# Mutations in a minibinder against an FeS cluster biogenesis protein

The target is an FeS cluster biogenesis domain-containing protein from Bacillaceae.

Target sequence: MQIQITVTETAMKQFENLEAKYPNHLRFLQYEMGGCGLPLDGVLRVKLIKSSIGYEEMQTNWKPLFINKASLAFVDDNITIDFFEGFQIKSSNQTYSHNIPLEVEE

Starting binder sequence: SLLGQFQQALANNESAETINSIFQEVQAEVRRMGDARAVKSFVKQLRSFARQNELKSPDAIDEFRELLRSIVDRFLELN

Structure prediction before any mutation:
């Protein structure tokens, strides 16, 4: 399933700064149910991971990223990845992440 | 609709057995869906329903999570 992912210039810059430290890592999105403290709501987390095996590659307006396939069940067809003091991911209908840090798989 | 029946069962204070029977019917309906976009749209309806009806009891939350898990499994089968 394809969704449209827009990465803003501020988010691009933040990814570039972090990826310079982790040049072999891949951009990754994962929806986590209960990640915001509410039991039936979740958070769409931004990560740098070591392997793309088992994940779906998604095109963006910038560079591709990977997503956990189950996460696509919870995410609108058109989302924006922004950065302001932390990553913010939203659609016209809802906010999936508000001011979250990027997590790096070691 | 099945979600309408669920809302009416909550409003009428019907038994836990009746509510669980409605959940099982919803799961069966989702298993008959042949389109991942239809399943995804239904996930959105379910989450909106849960927010509007303020599911607070631990048992109701656990049942709703199991329902969402089965629906995500169907989405993965179709996607």

All structures and effects on binding are computed, and none has been measured.

## p.Arg65Val

Predicted affinity following p.Arg65Val turns out far lower than that of the starting binder, the first baseline. Arg65, in binder helix 4, lies against target Pro39 and hydrogen bonds to its backbone. With valine, the binder cannot be placed reliably, perhaps because this short, nonpolar side chain cannot donate that bond. Arginine stays.

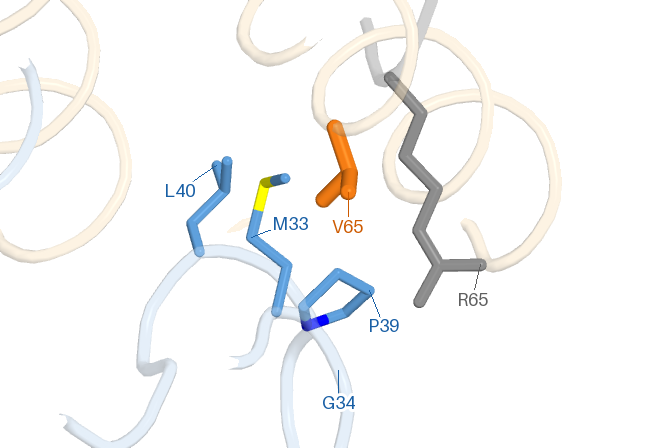
Binder p.Arg65Val, with the old side chain in gray, the new in orange, and target Met33, Gly34, Pro39 and Leu40 in blue. Dashes in these pictures mark polar contacts in a single prediction; some don't hold up in repeat predictions, and the text doesn't count them.

## p.Asn79Gln

When p.Asn79Gln enters the binder, predicted affinity rises, and this design becomes the baseline. At the binder's C-terminus, Asn79 touches target Met1 and hydrogen bonds to its backbone. Glutamine keeps the bond without the packing. Its extra methylene may let the amide reach more comfortably, although the contacts alone do not explain the gain.

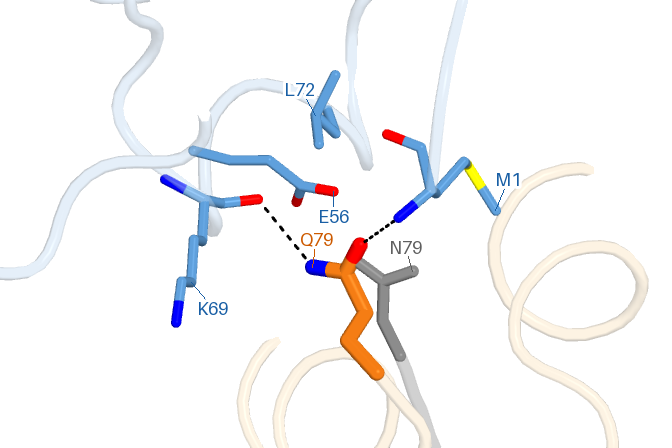
Binder p.Asn79Gln with target Met1, Glu56, Lys69 and Leu72.

## p.Lys44Ala

The p.Lys44Ala mutation keeps modelled affinity near the baseline and is not retained. Lys44, in binder helix 3, forms a salt bridge with target Asp76, whereas alanine makes no lasting contact. The bridge seems to contribute little, as is common when water competes for both charges.

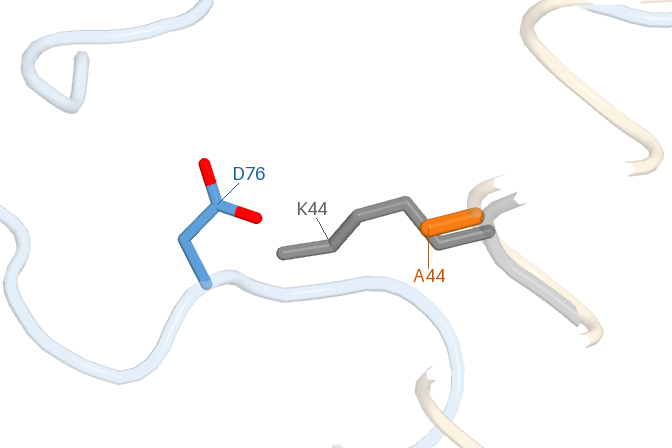
Binder p.Lys44Ala with target Asp76.

## p.Leu76Phe

Owing to p.Leu76Phe, the predicted interaction is severely undermined, so the baseline stands. Leu76, in binder helix 4, rests against target Lys69 and Ala70, while phenylalanine meets only Lys69. The rigid ring is probably too bulky to settle against this target helix.

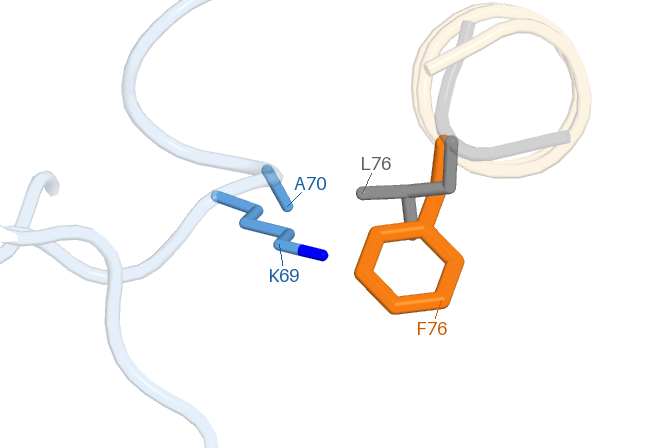
Binder p.Leu76Phe with target Lys69 and Ala70.

## p.Arg65Met

The p.Arg65Met mutation seems to diminish computed affinity greatly and is discarded. No dependable binding arrangement emerges. Methionine offers much of arginine's length and flexibility but cannot donate a hydrogen bond to the backbone of target Pro39, which suggests that reach alone is insufficient.

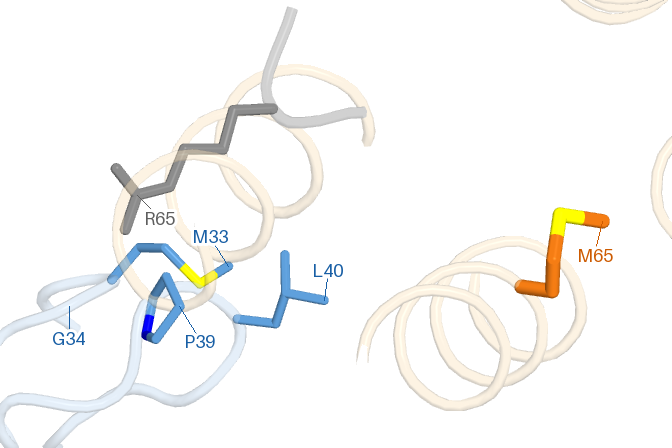
Binder p.Arg65Met, superimposed on the earlier design's pose, with target Met33, Gly34, Pro39 and Leu40.

## p.Leu76Val

Predicted affinity following p.Leu76Val turns out higher, and the mutation joins p.Asn79Gln in the baseline. Valine preserves leucine's contacts with target Lys69 and Ala70, and binder Val72 now also reaches target Ala73. A smaller side chain plausibly lets the two helices sit closer, consistent with the poor result for phenylalanine.

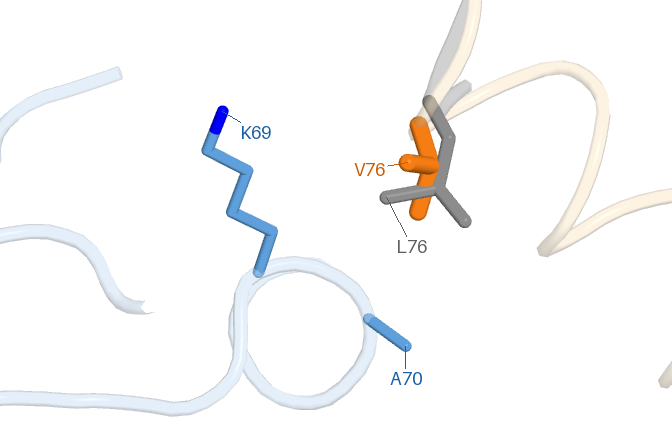
Binder p.Leu76Val with target Lys69 and Ala70.

## p.Val72Met

When the binder carries p.Val72Met, modelled affinity falls, so valine is kept. From binder helix 4, Val72 nestles against target Ala70, Ala73 and Phe74. Methionine loses the Ala73 contact. A compact, branched side chain may match this alanine-rich surface better than a long, flexible one.

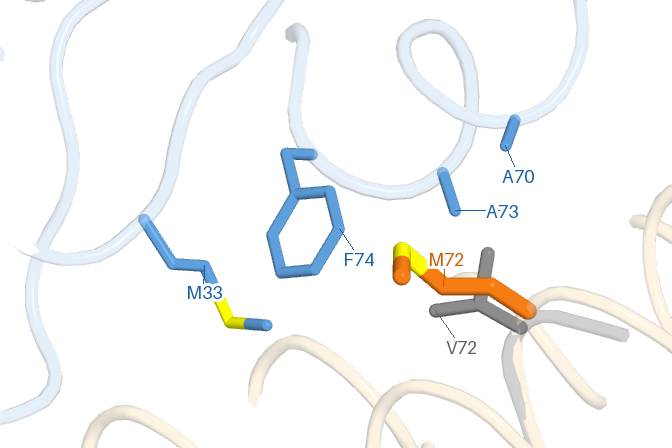
Binder p.Val72Met with target Met33, Ala70, Ala73 and Phe74.

## p.Phe75Ala

Relative to the baseline, p.Phe75Ala sharply lowers predicted affinity and is rejected. Phe75, in binder helix 4, spans target Met1, Leu72 and Ala73. With only a methyl group there, the binder's placement becomes uncertain, suggesting that the ring is a hydrophobic anchor.

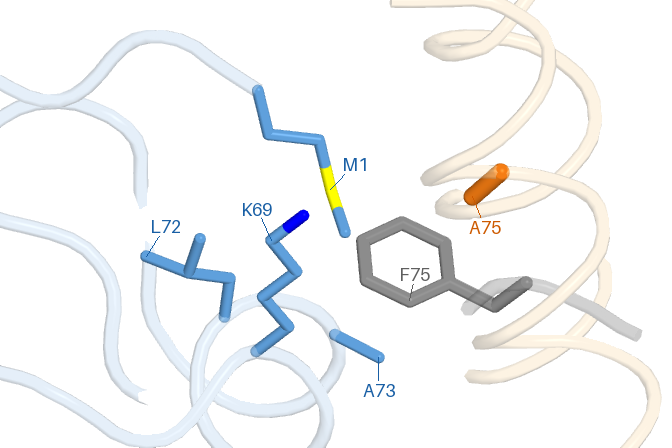
Binder p.Phe75Ala with target Met1, Lys69, Leu72 and Ala73.

## p.Arg65Ile

With p.Arg65Ile, the modelled interaction is greatly weakened, and arginine remains. Isoleucine cannot reproduce arginine's hydrogen bond to the backbone of target Pro39, and the complex has no trustworthy geometry. As with valine and methionine, nonpolar bulk appears to be no substitute for a donor.

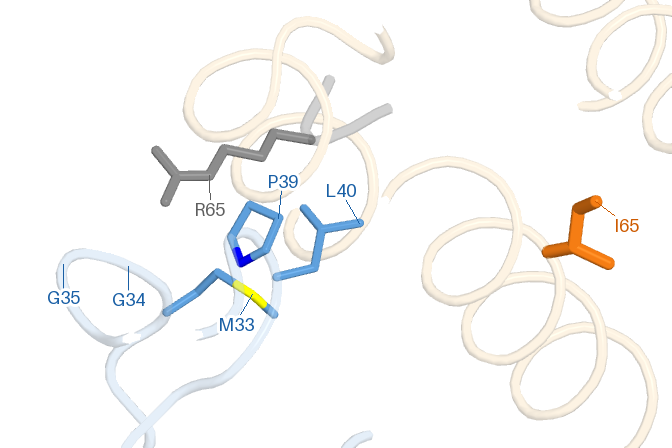
Binder p.Arg65Ile, superimposed on the earlier design's pose, with target Met33, Gly34, Gly35, Pro39 and Leu40.

## p.Arg47Met

The p.Arg47Met mutation seems to leave predicted affinity essentially intact and is not adopted. Arg47, in binder helix 3, engages the target through a hydrogen bond to Tyr31, a salt bridge with Asp41 and packing against Phe74. Methionine gives up the polar bonds but touches target Met33 and Phe74. Binder Val43, Ile61 and Leu68 also gain contacts with target Ala73, Leu40 and Phe74, respectively. This added nonpolar packing may offset the lost bonds.

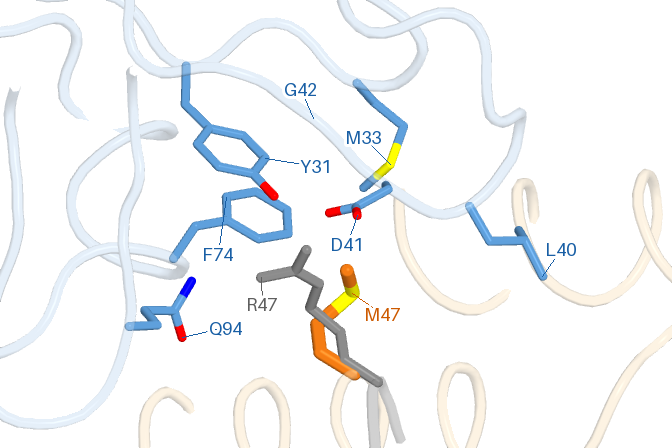
Binder p.Arg47Met with nearby target residues, including Tyr31, Met33, Asp41 and Phe74.

## p.Arg65His

Computed affinity following p.Arg65His turns out about the same, and the baseline keeps arginine. Histidine preserves the hydrogen bond to the backbone of target Pro39 and lies against target Met33 and Pro39, while binder Arg47 also gains contact with that methionine. Histidine is shorter than arginine and usually neutral, so hydrogen bond donation probably matters more here than length or charge.

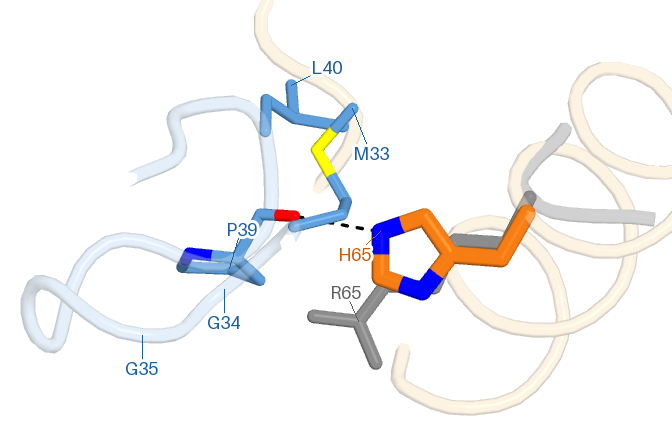
Binder p.Arg65His with target Met33, Gly34, Gly35, Pro39 and Leu40.

## p.Arg47Val

When p.Arg47Val is introduced, predicted affinity roughly holds, and the baseline is unchanged. Valine still touches target Phe74 but loses the bonds to target Tyr31 and Asp41, while binder Arg51 adds packing against that aspartate. Arginine, methionine and valine all reach target Phe74, which may be the most useful contact at this position.

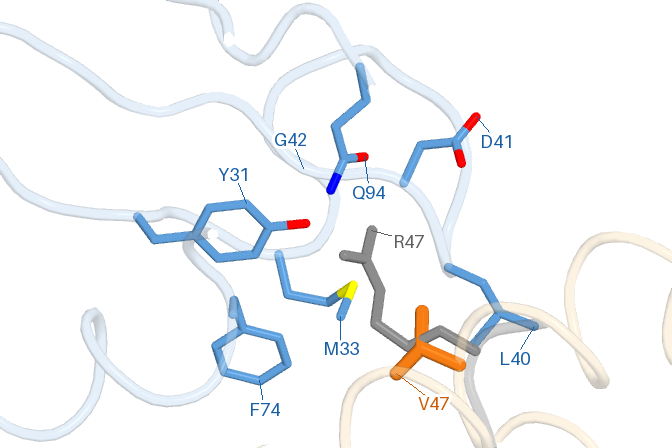
Binder p.Arg47Val with nearby target residues, including Tyr31, Met33, Asp41 and Phe74.

## p.Ser41Asp

The p.Ser41Asp mutation keeps expected affinity close to the baseline and is not carried forward. Neither serine nor aspartate at this site in binder helix 3 touches the target consistently, which probably explains why the added charge matters little.

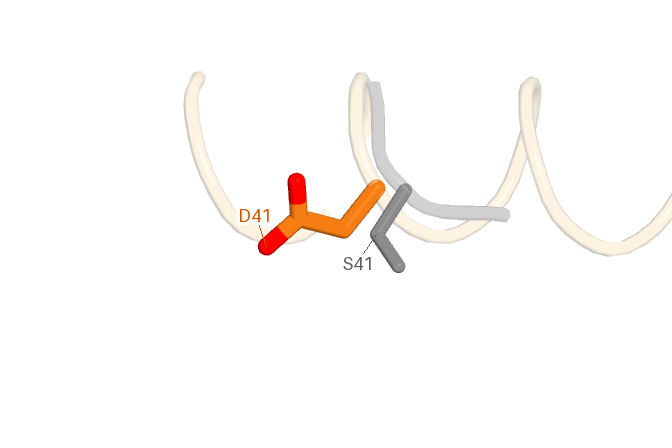
Binder p.Ser41Asp, with no target residue near enough to be drawn.

## p.Phe75Val

Because of p.Phe75Val, the predicted interaction is badly undermined, and phenylalanine stays. Valine reaches target Ala73 but not Met1 or Leu72. Binder Arg37 also loses contact with target Met1, and binder Gln79 trades its backbone hydrogen bond to Met1 for packing against target Met1 and Leu72. The ring may therefore help organize its neighbors around the target's N-terminus.

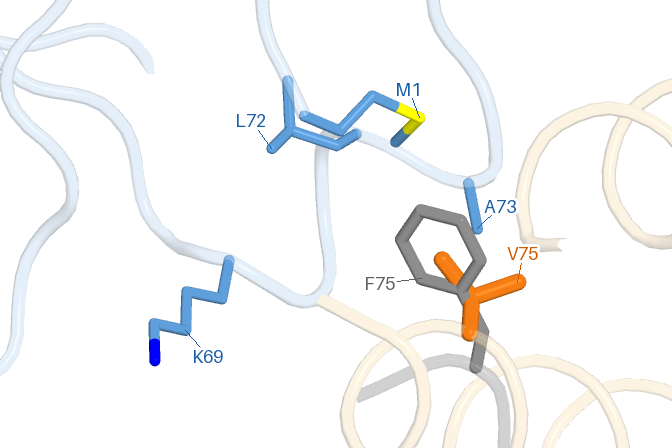
Binder p.Phe75Val with target Met1, Lys69, Leu72 and Ala73.

## p.Ile61Val

The p.Ile61Val mutation appears to leave modelled affinity largely intact and is not kept. Both side chains rest on target Pro39 from binder helix 4, so isoleucine's extra carbon seems dispensable. Binder Gln79 loses a hydrogen bond to the backbone of target Lys69 without evident cost.

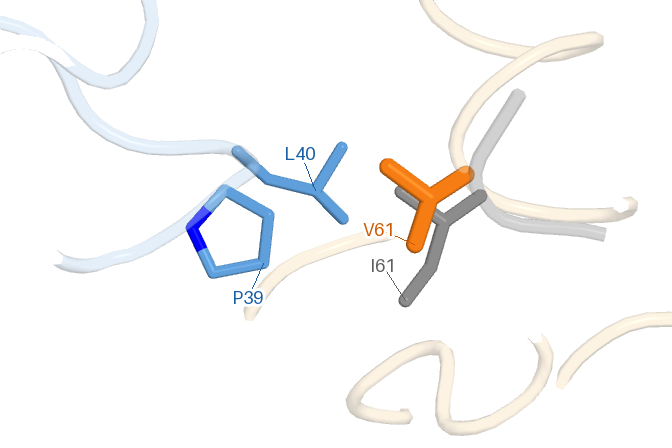
Binder p.Ile61Val with target Pro39 and Leu40.

## p.Phe23Lys

Predicted affinity following p.Phe23Lys turns out higher, and the mutation enters the baseline. Position 23 lies in binder helix 2, where neither residue makes a persistent target contact. Elsewhere, binder Leu46, Arg51 and Leu68 gain packing against target Leu40, Leu38 and Phe74, respectively. The effect is presumably indirect: lysine favors water more than phenylalanine does and may alter how the helices settle, but the contacts do not establish a mechanism.

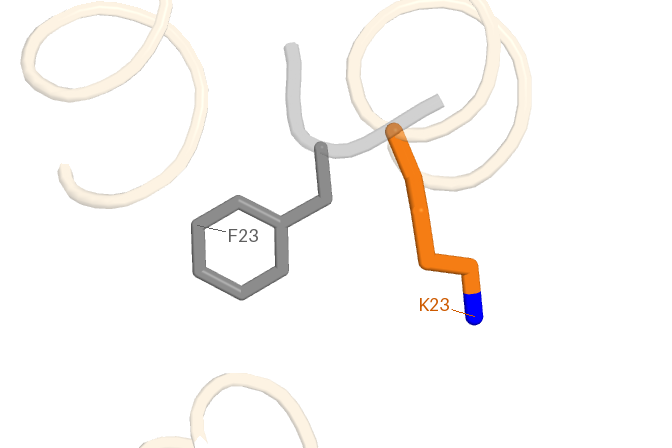
Binder p.Phe23Lys, with no target residue near enough to be drawn.

## p.Phe75Thr

When p.Phe75Thr is placed in the binder, computed affinity falls, and the mutation is dropped. Threonine only grazes target Ala73, leaving Met1 and Leu72 out of reach. Binder Arg37 loses target Met1, and binder Gln79 exchanges its hydrogen bond to that residue for packing. A small side chain again seems unable to cover this patch, though the contacts do not explain why threonine costs less than valine.

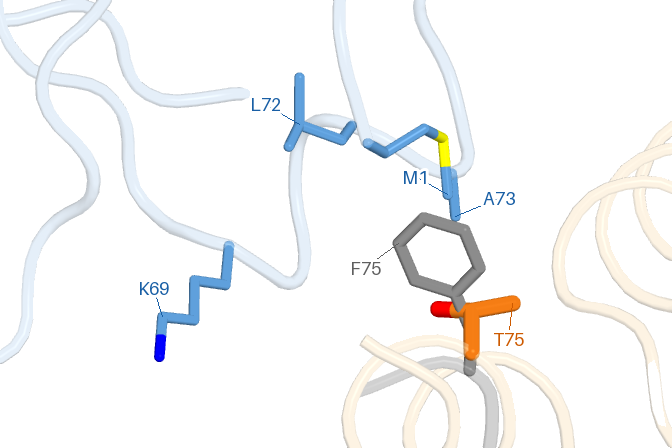
Binder p.Phe75Thr with target Met1, Lys69, Leu72 and Ala73.

## p.Phe23Lys, p.Leu76Val and p.Asn79Gln together

The best design combines these mutations. Its interface is modelled with confidence, and it is predicted to bind far better than the starting binder.

Final binder sequence: SLLGQFQQALANNESAETINSIKQEVQAEVRRMGDARAVKSFVKQLRSFARQNELKSPDAIDEFRELLRSIVDRFVELQ

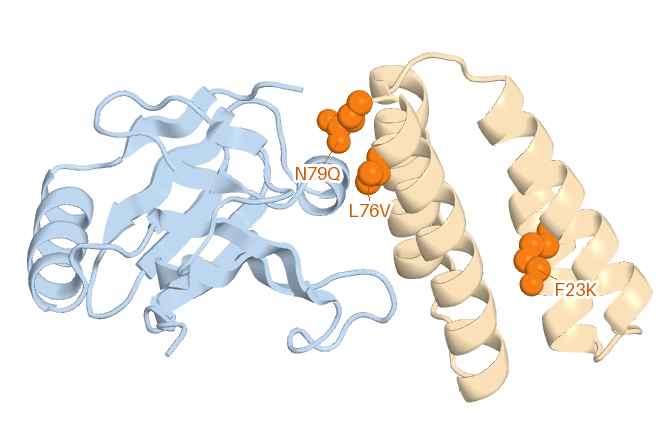
The final complex, with the target in pale blue, the binder in pale orange, and the side chains changed from the start as orange spheres.

The predictions favor a binder anchored through helix 4. Position 65 needs a hydrogen bond donor, arginine or histidine, for the backbone of target Pro39. Position 75 needs a large hydrophobic side chain, here phenylalanine, across target Met1, Leu72 and Ala73. Compact valines at binder positions 72 and 76 suit the target helix around Ala70, while glutamine is preferred at 79 and lysine at 23, away from the interface.

Binder positions 41, 44, 47 and 61 tolerate the substitutions tried, even where a salt bridge disappears. The changes to avoid, on predicted affinity, are nonpolar residues at binder position 65, small residues at 75, and bulkier ones at 72 or 76.